User: An arginine on a helix of my target, a peptidylprolyl isomerase, faces three aspartates of an antibody Fv. What else makes up the site?

Target: MAKKVRASHILVNSEKEAKDILAKLNSGENFEELAKKYSTCPSGRKGGDLGWFGKGMMVKEFEDASFSAKDGDVTGPVKTQFGYHIIKITGNK

Starting Fv: VH: QITLKESGPTLVKPTQTLTLTCTVSGFSLENIRLHWIRQPPGKALEWLGVINDDGDTTYNAAFMSRLTITKDNSKNQVVLTMNNMDPVDTATYYCARYNLFTEALDYWGQGTLVTVSS VL: DIQMTQSPSSLSASVGDRVTITCKASQDIDLDLAWYQQKPGKAPKLLIYDASTRYTGVPDRFSGSGYGTDFTFTISSLQPEDIATYFCQQHRGYPWTFGQGTKLEIK

Computed backbone of the complex, before any changes:
């Protein structure tokens, strides 16, 4: 069981926008560039990187999705009080 | 429910050491960055320092010679120690949680007023 | 250290007025700026982060804008419950620094 996860995310305001982002990712577009272009979160300016976090650092929905996924996975949309997240796991330890 | 609460003495004499405890609930300290900020009466907030999830600290240079921040994850407590208190250190002291999404301090304790006088 | 200079230091306005507060950073802080509201005797509350994004539950009348060194906070229609001191804060670099505050009163 991983104690910490590193993840990047793209935050958008609607499920439709999130599904459009997933379609672009599935077509081979770059996650970091999509985050810079579409994410409404401050981390978007950094390609969506949130760095390493453990349990209790993020809102529950985001945490659950991040710790349930495998390193390298892209998951979502995940709904939180902030909107809809597409999450890419970039590490676990 | 996420809460932070500062506790400790409300009156300290000049030259004494101040020790304040921030007790947290609703989240785990082992994975959280926690900041100490103070506010002298009627004045601006002053950032004192941070303790990271791994226990690393960064202090405001103006205070670093007399400031120590430590934590005990098992007790959900962060401790601020400030040596050689002076009347100008009279302030309300707050602990606050960093939020990675907002990059800001989203939860603050209620604060505790510490008066430094003879 | 990055200095945050806020103006005005105090402001008196009527209910329904548009209120504008400015904050200037001594060097480029990109969008790494937050605004807080502090009512008398209470801890600050986060209102705006990333210079312009409202925190959850914050009324639409509160807004922020700016980039780099010059930032603006606006209350579009002042309400009686908005009596407070407002602070900007940069998180571009340590030490984190706050503006001197703007005390807002209703006349």
């Amino acid at each position: 069981m991983a104690k910490k996860v590193r993840a990047s995310h793209i935050l958008v305001n609607s499920e439709k926008e999130a599904k459009d982002i997933l379609a672009k990712l599935n077509s081979g577009e770059n996650f970091e560039e999509l985050a810079k272009k579409y994410s409404t979160c401050p981390s978007g300016r950094k390609g969506g990187d949130l760095g390493w976090f453990g349990k209790g650092m993020m809102v529950k929905e985001f945490e659950d999705a991040s710790f349930s996924a495998k390193d390298g996975d892209v998951t979502g949309p995940v709904k939180t009080q902030f909107g809809y997240h597409i999450i890419k796991i970039t590490g676990n330890k | 429910q996420i809460t932070l609460k500062e506790s400790g003495p409300t009156l300290v004499k000049p030259t004494q050491t101040l020790t304040l405890t921030c007790t947290v609930s609703g989240f785990s300290l082992e994975n959280i960055r926690l900041h100490w900020i103070r506010q002298p009466p009627g004045k601006a907030l002053e950032w004192l320092g941070v303790i990271n999830d791994d226990g690393d600290t960064t202090y405001n240079a103006a205070f670093m010679s007399r400031l120590t921040i430590t934590k005990d994850n098992s007790k959900n407590q962060v401790v601020l120690t400030m040596n050689n208190m002076d009347p100008v250190d009279t302030a309300t002291y707050y602990c606050a949680r960093y939020n990675l999404f907002t990059e800001a301090l989203d939860y603050w304790g209620q604060g505790t007023l510490v008066t430094v006088s003879s | 250290d990055i200095q945050m200079t806020q103006s005005p230091s105090s402001l008196s306005a009527s209910v329904g007025d548009r209120v504008t507060i400015t904050c200037k950073a001594s060097q480029d802080i990109d969008l790494d700026l937050a605004w807080y509201q502090q009512k008398p005797g209470k801890a600050p509350k986060l209102l705006i982060y990333d210079a312009s994004t409202r925190y959850t539950g914050v009324p639409d009348r509160f807004s922020g804008s700016g980039y780099g060194t010059d930032f603006t906070f606006t209350i579009s229609s002042l309400q009686p419950e908005d009596i407070a001191t407002y602070f900007c804060q940069q998180h571009r670099g340590y030490p984190w620094t706050f503006g001197q505050g703007t005390k807002l009163e209703i006349k």

Reply: Every structure here is modeled, so read each effect on binding as a prediction, not a measurement. Numbering is sequential along each chain; binder residues carry VH or VL, and the rest are the target's.

That arginine, R45, pairs with VL D30, VL D32 and VL D50. The VH CDR3 loop covers a hydrophobic patch around L50, M58 and F82, while VH CDR1 lies along the loop from G54 to M57.

User: What happens in the first trial, VH F27E with VL D30Y?

Reply: VH F27 grazes G56, and VL D30 pairs with R45. The swaps are expected to hurt, so the start remains the running best. No reliable pose emerges, though losing a charge pair may contribute.

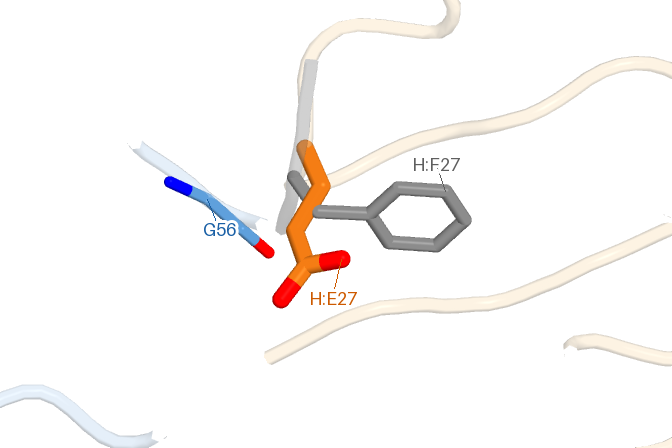
VH F27E is shown near G56, with the old side chain gray, the new one orange and target residues blue. Dashes in these pictures mark polar contacts in a single prediction; a bond that most other predictions lack is treated as absent in the text.

User: What about VH N99F with VH F101L?

Reply: VH N99 skims F82, while VH F101 contacts H9, L50, M58, F62, F82 and H85. Predicted affinity rises, and both swaps are kept. VH L101 retains L50, M58 and F82, and VH F99 covers M58, V59 and F82, though VH I32 loosens from M57. Sharing the patch between two hydrophobic side chains may suit it better.

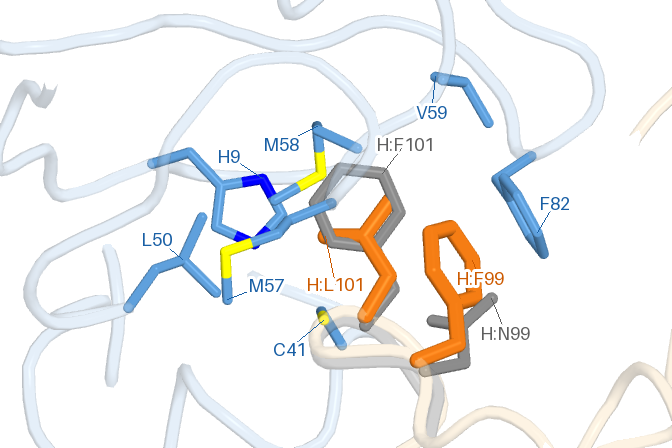
VH F101L and VH N99F appear with L50, M58, V59 and F82.

User: And VH I32F with VL D32M?

Reply: VH I32 brushes G56 and M57; VL D32 forms a salt bridge with R45. This ranks worse and is dropped. The pose is uncertain, so crowding by the ring and loss of the charge are only possible causes.

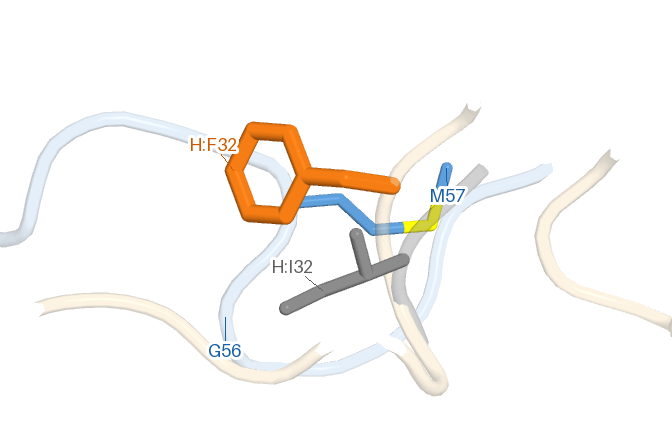
VH I32F is drawn beside G56 and M57.

User: How do VH F27T and VH E103Q fare?

Reply: VH F27 now rests on G56, while VH E103 touches P42 and pairs with K46. The trial is predicted to be neutral, and neither swap is kept. Threonine grazes K55 and G56, and glutamine holds only P42, suggesting that the K46 bridge is dispensable.

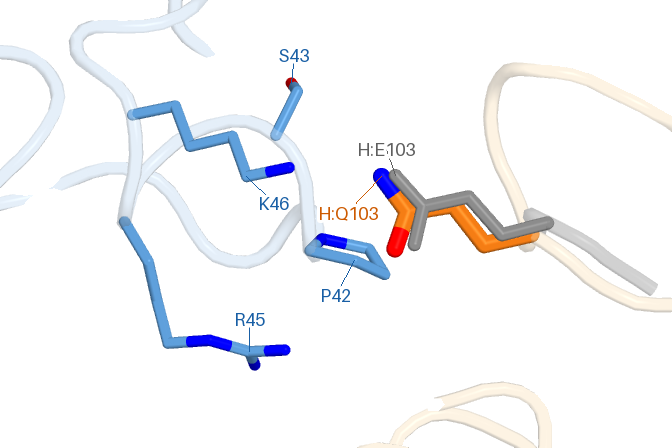
VH E103Q is shown with P42 and K46.

User: What of VH D54E with VL Y55H?

Reply: In the CDR2 loops, VH D54 scarcely reaches K4 and VL Y55 lies against F82. The pair ranks better and joins the running best. VH E54 forms a salt bridge with K4, while VL H55 has no stable contact and VH F99 loses V59. Glutamate's extra reach plausibly outweighs those losses.

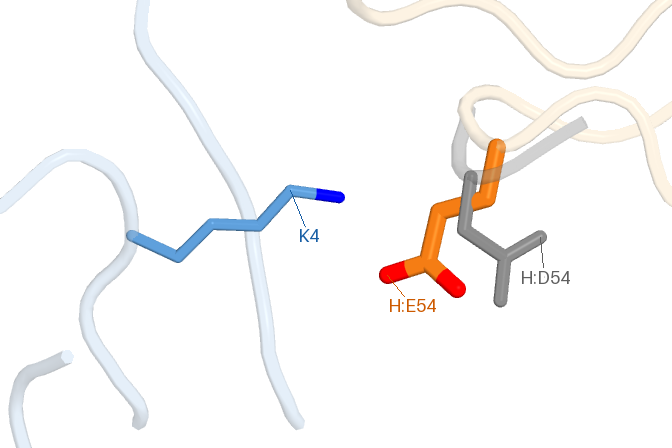
VH D54E appears beside K4.

User: And VH E103V with VL D30E?

Reply: VH E103 contacts P42 and K46, and VL D30 pairs with R45. Predicted affinity falls, so both stay as they are. VL E30 keeps its bridge, while valine retains only P42. Since glutamine also loses K46 without evident cost, valine's branched, nonpolar shape or the longer VL acid may be responsible.

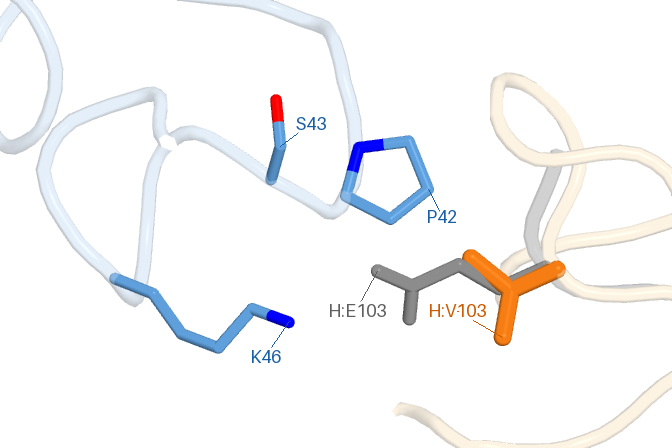
VH E103V is drawn with P42, S43 and K46.

User: What do VH L101G and VL D50L do?

Reply: VH L101 sits against L50, M58 and F82; VL D50 touches P42 and pairs with R45. The design ranks far worse and is discarded. It has no dependable pose, but stripping a side chain from the patch and an acid from R45 could undermine both regions.

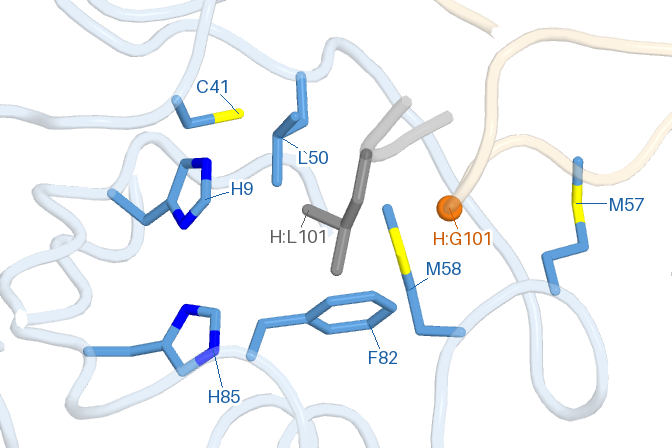
VH L101G appears among L50, M58 and F82.

User: How about VH N52D with VH L100M?

Reply: VH N52 has no lasting target contact, and VH L100 touches L50 and M58. These swaps are expected to help and are carried forward. VH D52 likewise makes no stable contact, but VH M100 reaches F53, M57 and M58, and VH F99 regains V59. Flexible methionine may fit the patch better, although its effect is not isolated.

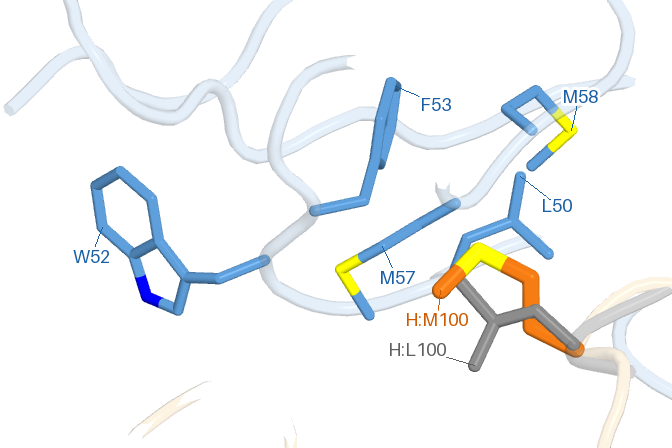
VH L100M is shown with L50, F53, M57 and M58.

User: And VH E54W with VL D30Q?

Reply: These acids pair with K4 and R45, respectively. Replacing them is predicted to be deleterious, and the running best stands. Tryptophan leans on K93 and glutamine finds no steady partner, probably a poor exchange for the salt bridges.

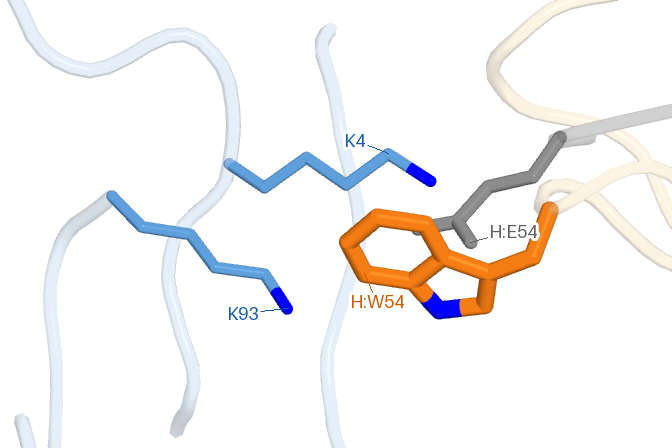
VH E54W is drawn with K4 and K93.

User: What about VL D32Y with VL T53V?

Reply: VL D32 pairs with R45, and VL T53 brushes T40. The result ranks worse and is set aside. Tyrosine only grazes R45, valine makes no stable contact, and VL D30 also loses its bridge. The bulky ring may disturb the acidic cluster.

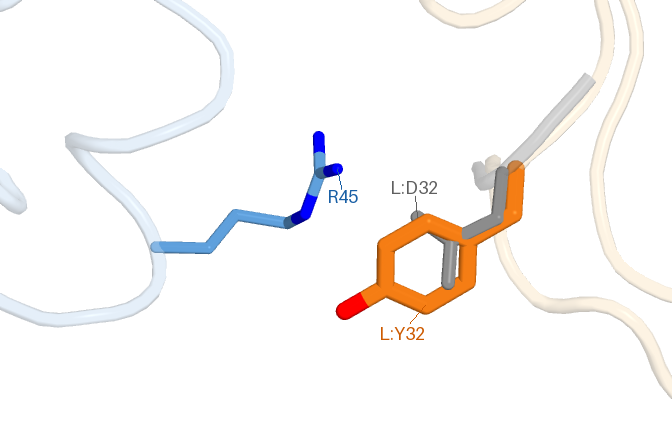
VL D32Y appears beside R45.

User: And VH N31D with VL L31F?

Reply: VH N31 lies against G54, K55 and M57, hydrogen bonding to the K55 backbone; VL L31 rests on R45. Predicted affinity falls, and neither swap is kept. Aspartate retains G54 and M57 but loses the hydrogen bond, perhaps because it lacks asparagine's donor. Phenylalanine still touches R45 and VL H55 gains F82, but VL D30 loses its bridge.

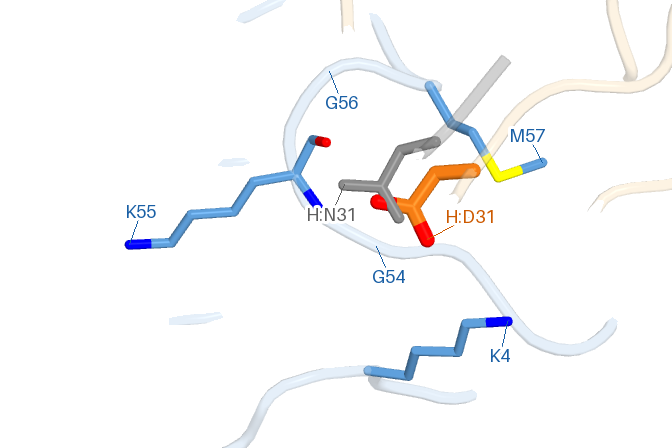
VH N31D is shown with G54, K55 and M57.

User: How do VH F99A and VL D50P fare?

Reply: VH F99 covers M58, V59 and F82, while VL D50 contacts P42 and R45. The swaps are expected to hurt greatly and are dropped. Alanine loses the patch, proline keeps only P42, and VH E54 parts from K4. New backbone hydrogen bonds, from VL T53 to T40 and VL T56 to Q81, apparently cannot compensate.

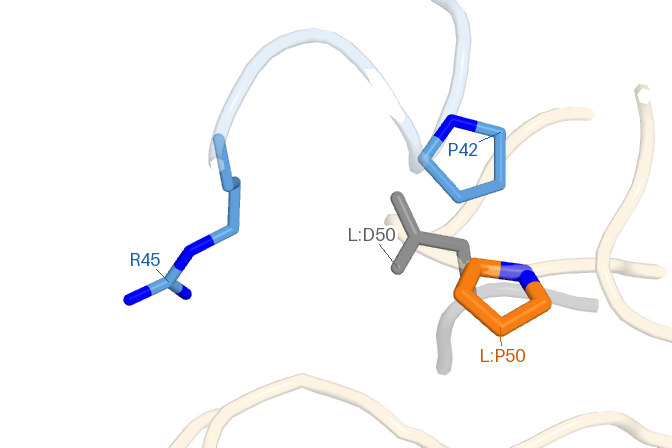
VL D50P is drawn with P42 and R45.

User: What of VH I32V with VH M100L?

Reply: VH I32 skims M57, and VH M100 contacts F53, M57 and M58. This ranks worse, leaving the running best unchanged. Valine grazes G56 and M57, leucine trades M57 for L50, and VH D53 also loses M57. Methionine again looks preferable, though the accompanying swap clouds the comparison.

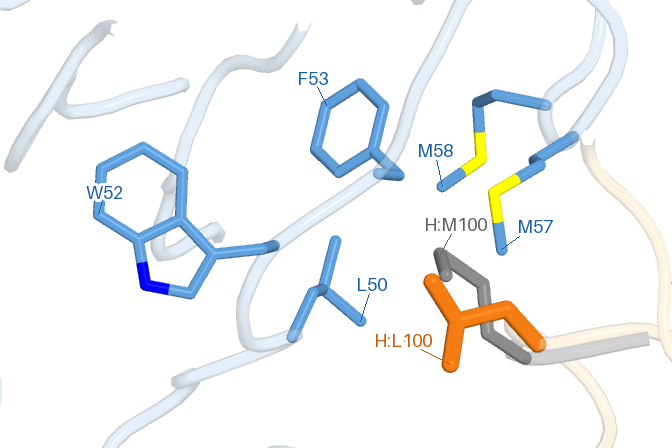
VH M100L appears with L50, F53, M57 and M58.

User: And VH M100V with VH E103T?

Reply: VH M100 spans F53, M57 and M58; VH E103 meets P42 and K46. The combination is predicted to be deleterious and is not kept. Valine touches L50 and M58, and threonine only P42. Both short, branched side chains may lack the necessary reach.

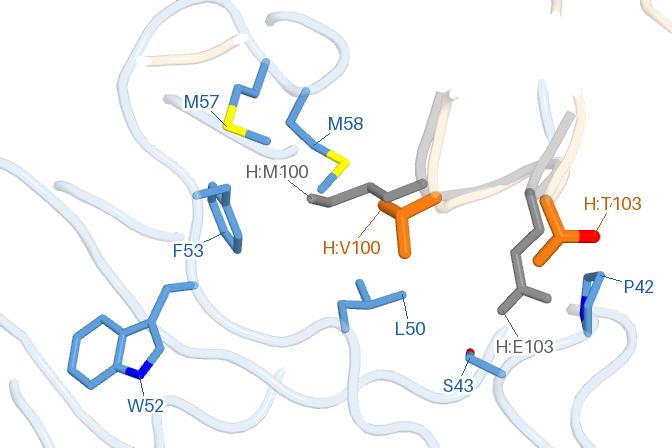
VH M100V and VH E103T are shown with P42, L50, F53 and M58.

User: What do VH D53S and VH L101H do?

Reply: VH D53 pairs with K4 and touches M57, while VH L101 contacts L50, M58 and F82. Predicted affinity falls sharply, so the running best holds. No trustworthy pose results; a polar ring in the hydrophobic patch and a missing acid are plausible causes.

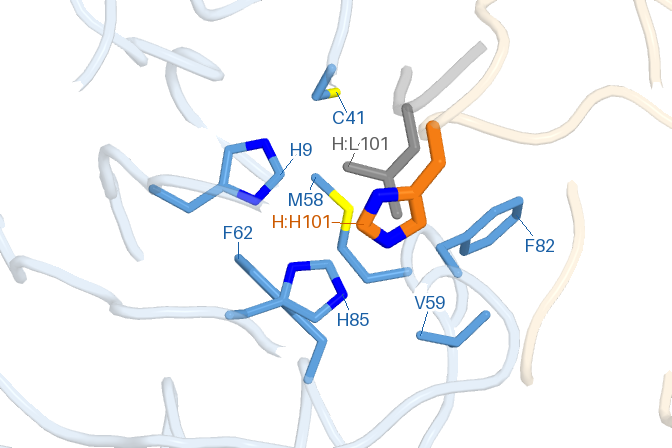
VH L101H is drawn among H9, M58, F82 and H85.

User: How about VH I32G with VL T53I?

Reply: VH I32 only brushes M57, as VL T53 does T40. The design ranks far better and becomes the running best. Glycine grazes M57 and isoleucine skims T40 and P42, which hardly explains the gain. Elsewhere, VH S28 settles on G56 with a hydrogen bond between backbones, and VL T56 meets Q81. VH N31 loses packing against K55 and M57, and VH D53 against M57. Glycine may let VH CDR1 reseat, but either swap could contribute.

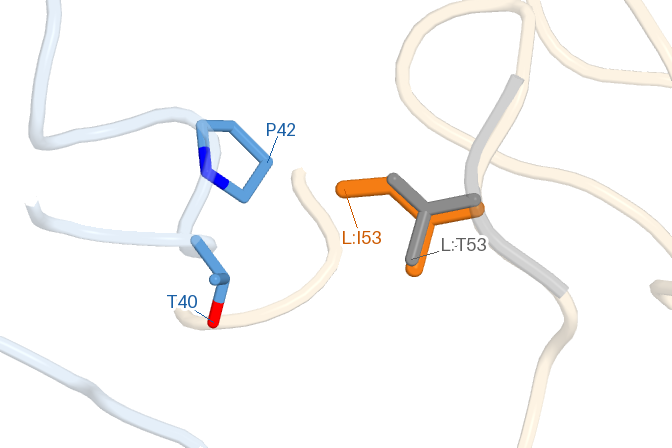
VL T53I appears beside T40 and P42.

User: And VH R97K with VH L101Q?

Reply: VH R97 lightly touches M57, and VH L101 lies on L50, M58 and F82. The pair is predicted to be strongly deleterious and is discarded. The pose is unresolved, but burying a polar amide in that patch would probably be costly.

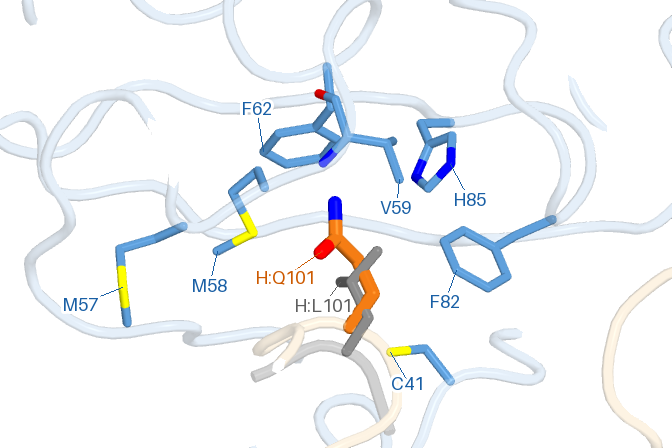
VH L101Q is shown among M58, V59, F62 and F82.

User: Which design is best overall, and what does this target want?

Reply: The best ranks far better than the start and has a confidently predicted interface. It carries I32G, N52D, D54E, N99F, L100M and F101L in VH, and T53I and Y55H in VL.

Final Fv: VH: QITLKESGPTLVKPTQTLTLTCTVSGFSLENGRLHWIRQPPGKALEWLGVIDDEGDTTYNAAFMSRLTITKDNSKNQVVLTMNNMDPVDTATYYCARYFMLTEALDYWGQGTLVTVSS VL: DIQMTQSPSSLSASVGDRVTITCKASQDIDLDLAWYQQKPGKAPKLLIYDASIRHTGVPDRFSGSGYGTDFTFTISSLQPEDIATYFCQQHRGYPWTFGQGTKLEIK

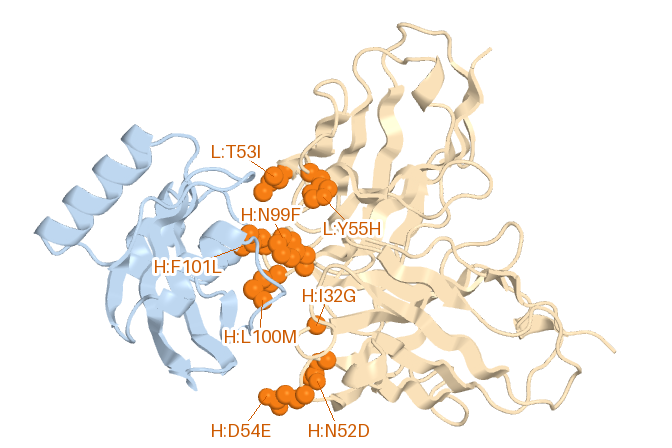
The whole final complex shows the target in pale blue and the binder in pale orange, with side chains that differ from the start as orange spheres.

The predictions favor a hydrophobic VH CDR3 over L50, F53, M58 and F82, with phenylalanine at VH 99, methionine at VH 100 and leucine at VH 101. They also favor aspartates at VL 30, 32 and 50 around R45, and VH D53 opposite K4. VH E54 is retained, though its bridge is not among the final contacts. VH E103 pairs with K46, but glutamine appears tolerable there.

VH S28 and VH N31 supply hydrogen bonds to the backbone of G56 and K55. Glycine at VH 32 and isoleucine at VL 53 are favored together, despite little direct contact.

Because the swaps come in pairs, lessons about single positions remain inferences. Within that limit, the predictions argue against removing acids around R45, putting glycine or polar residues at VH 101, shrinking VH 99, or placing short, branched side chains at VH 100 and VH 103.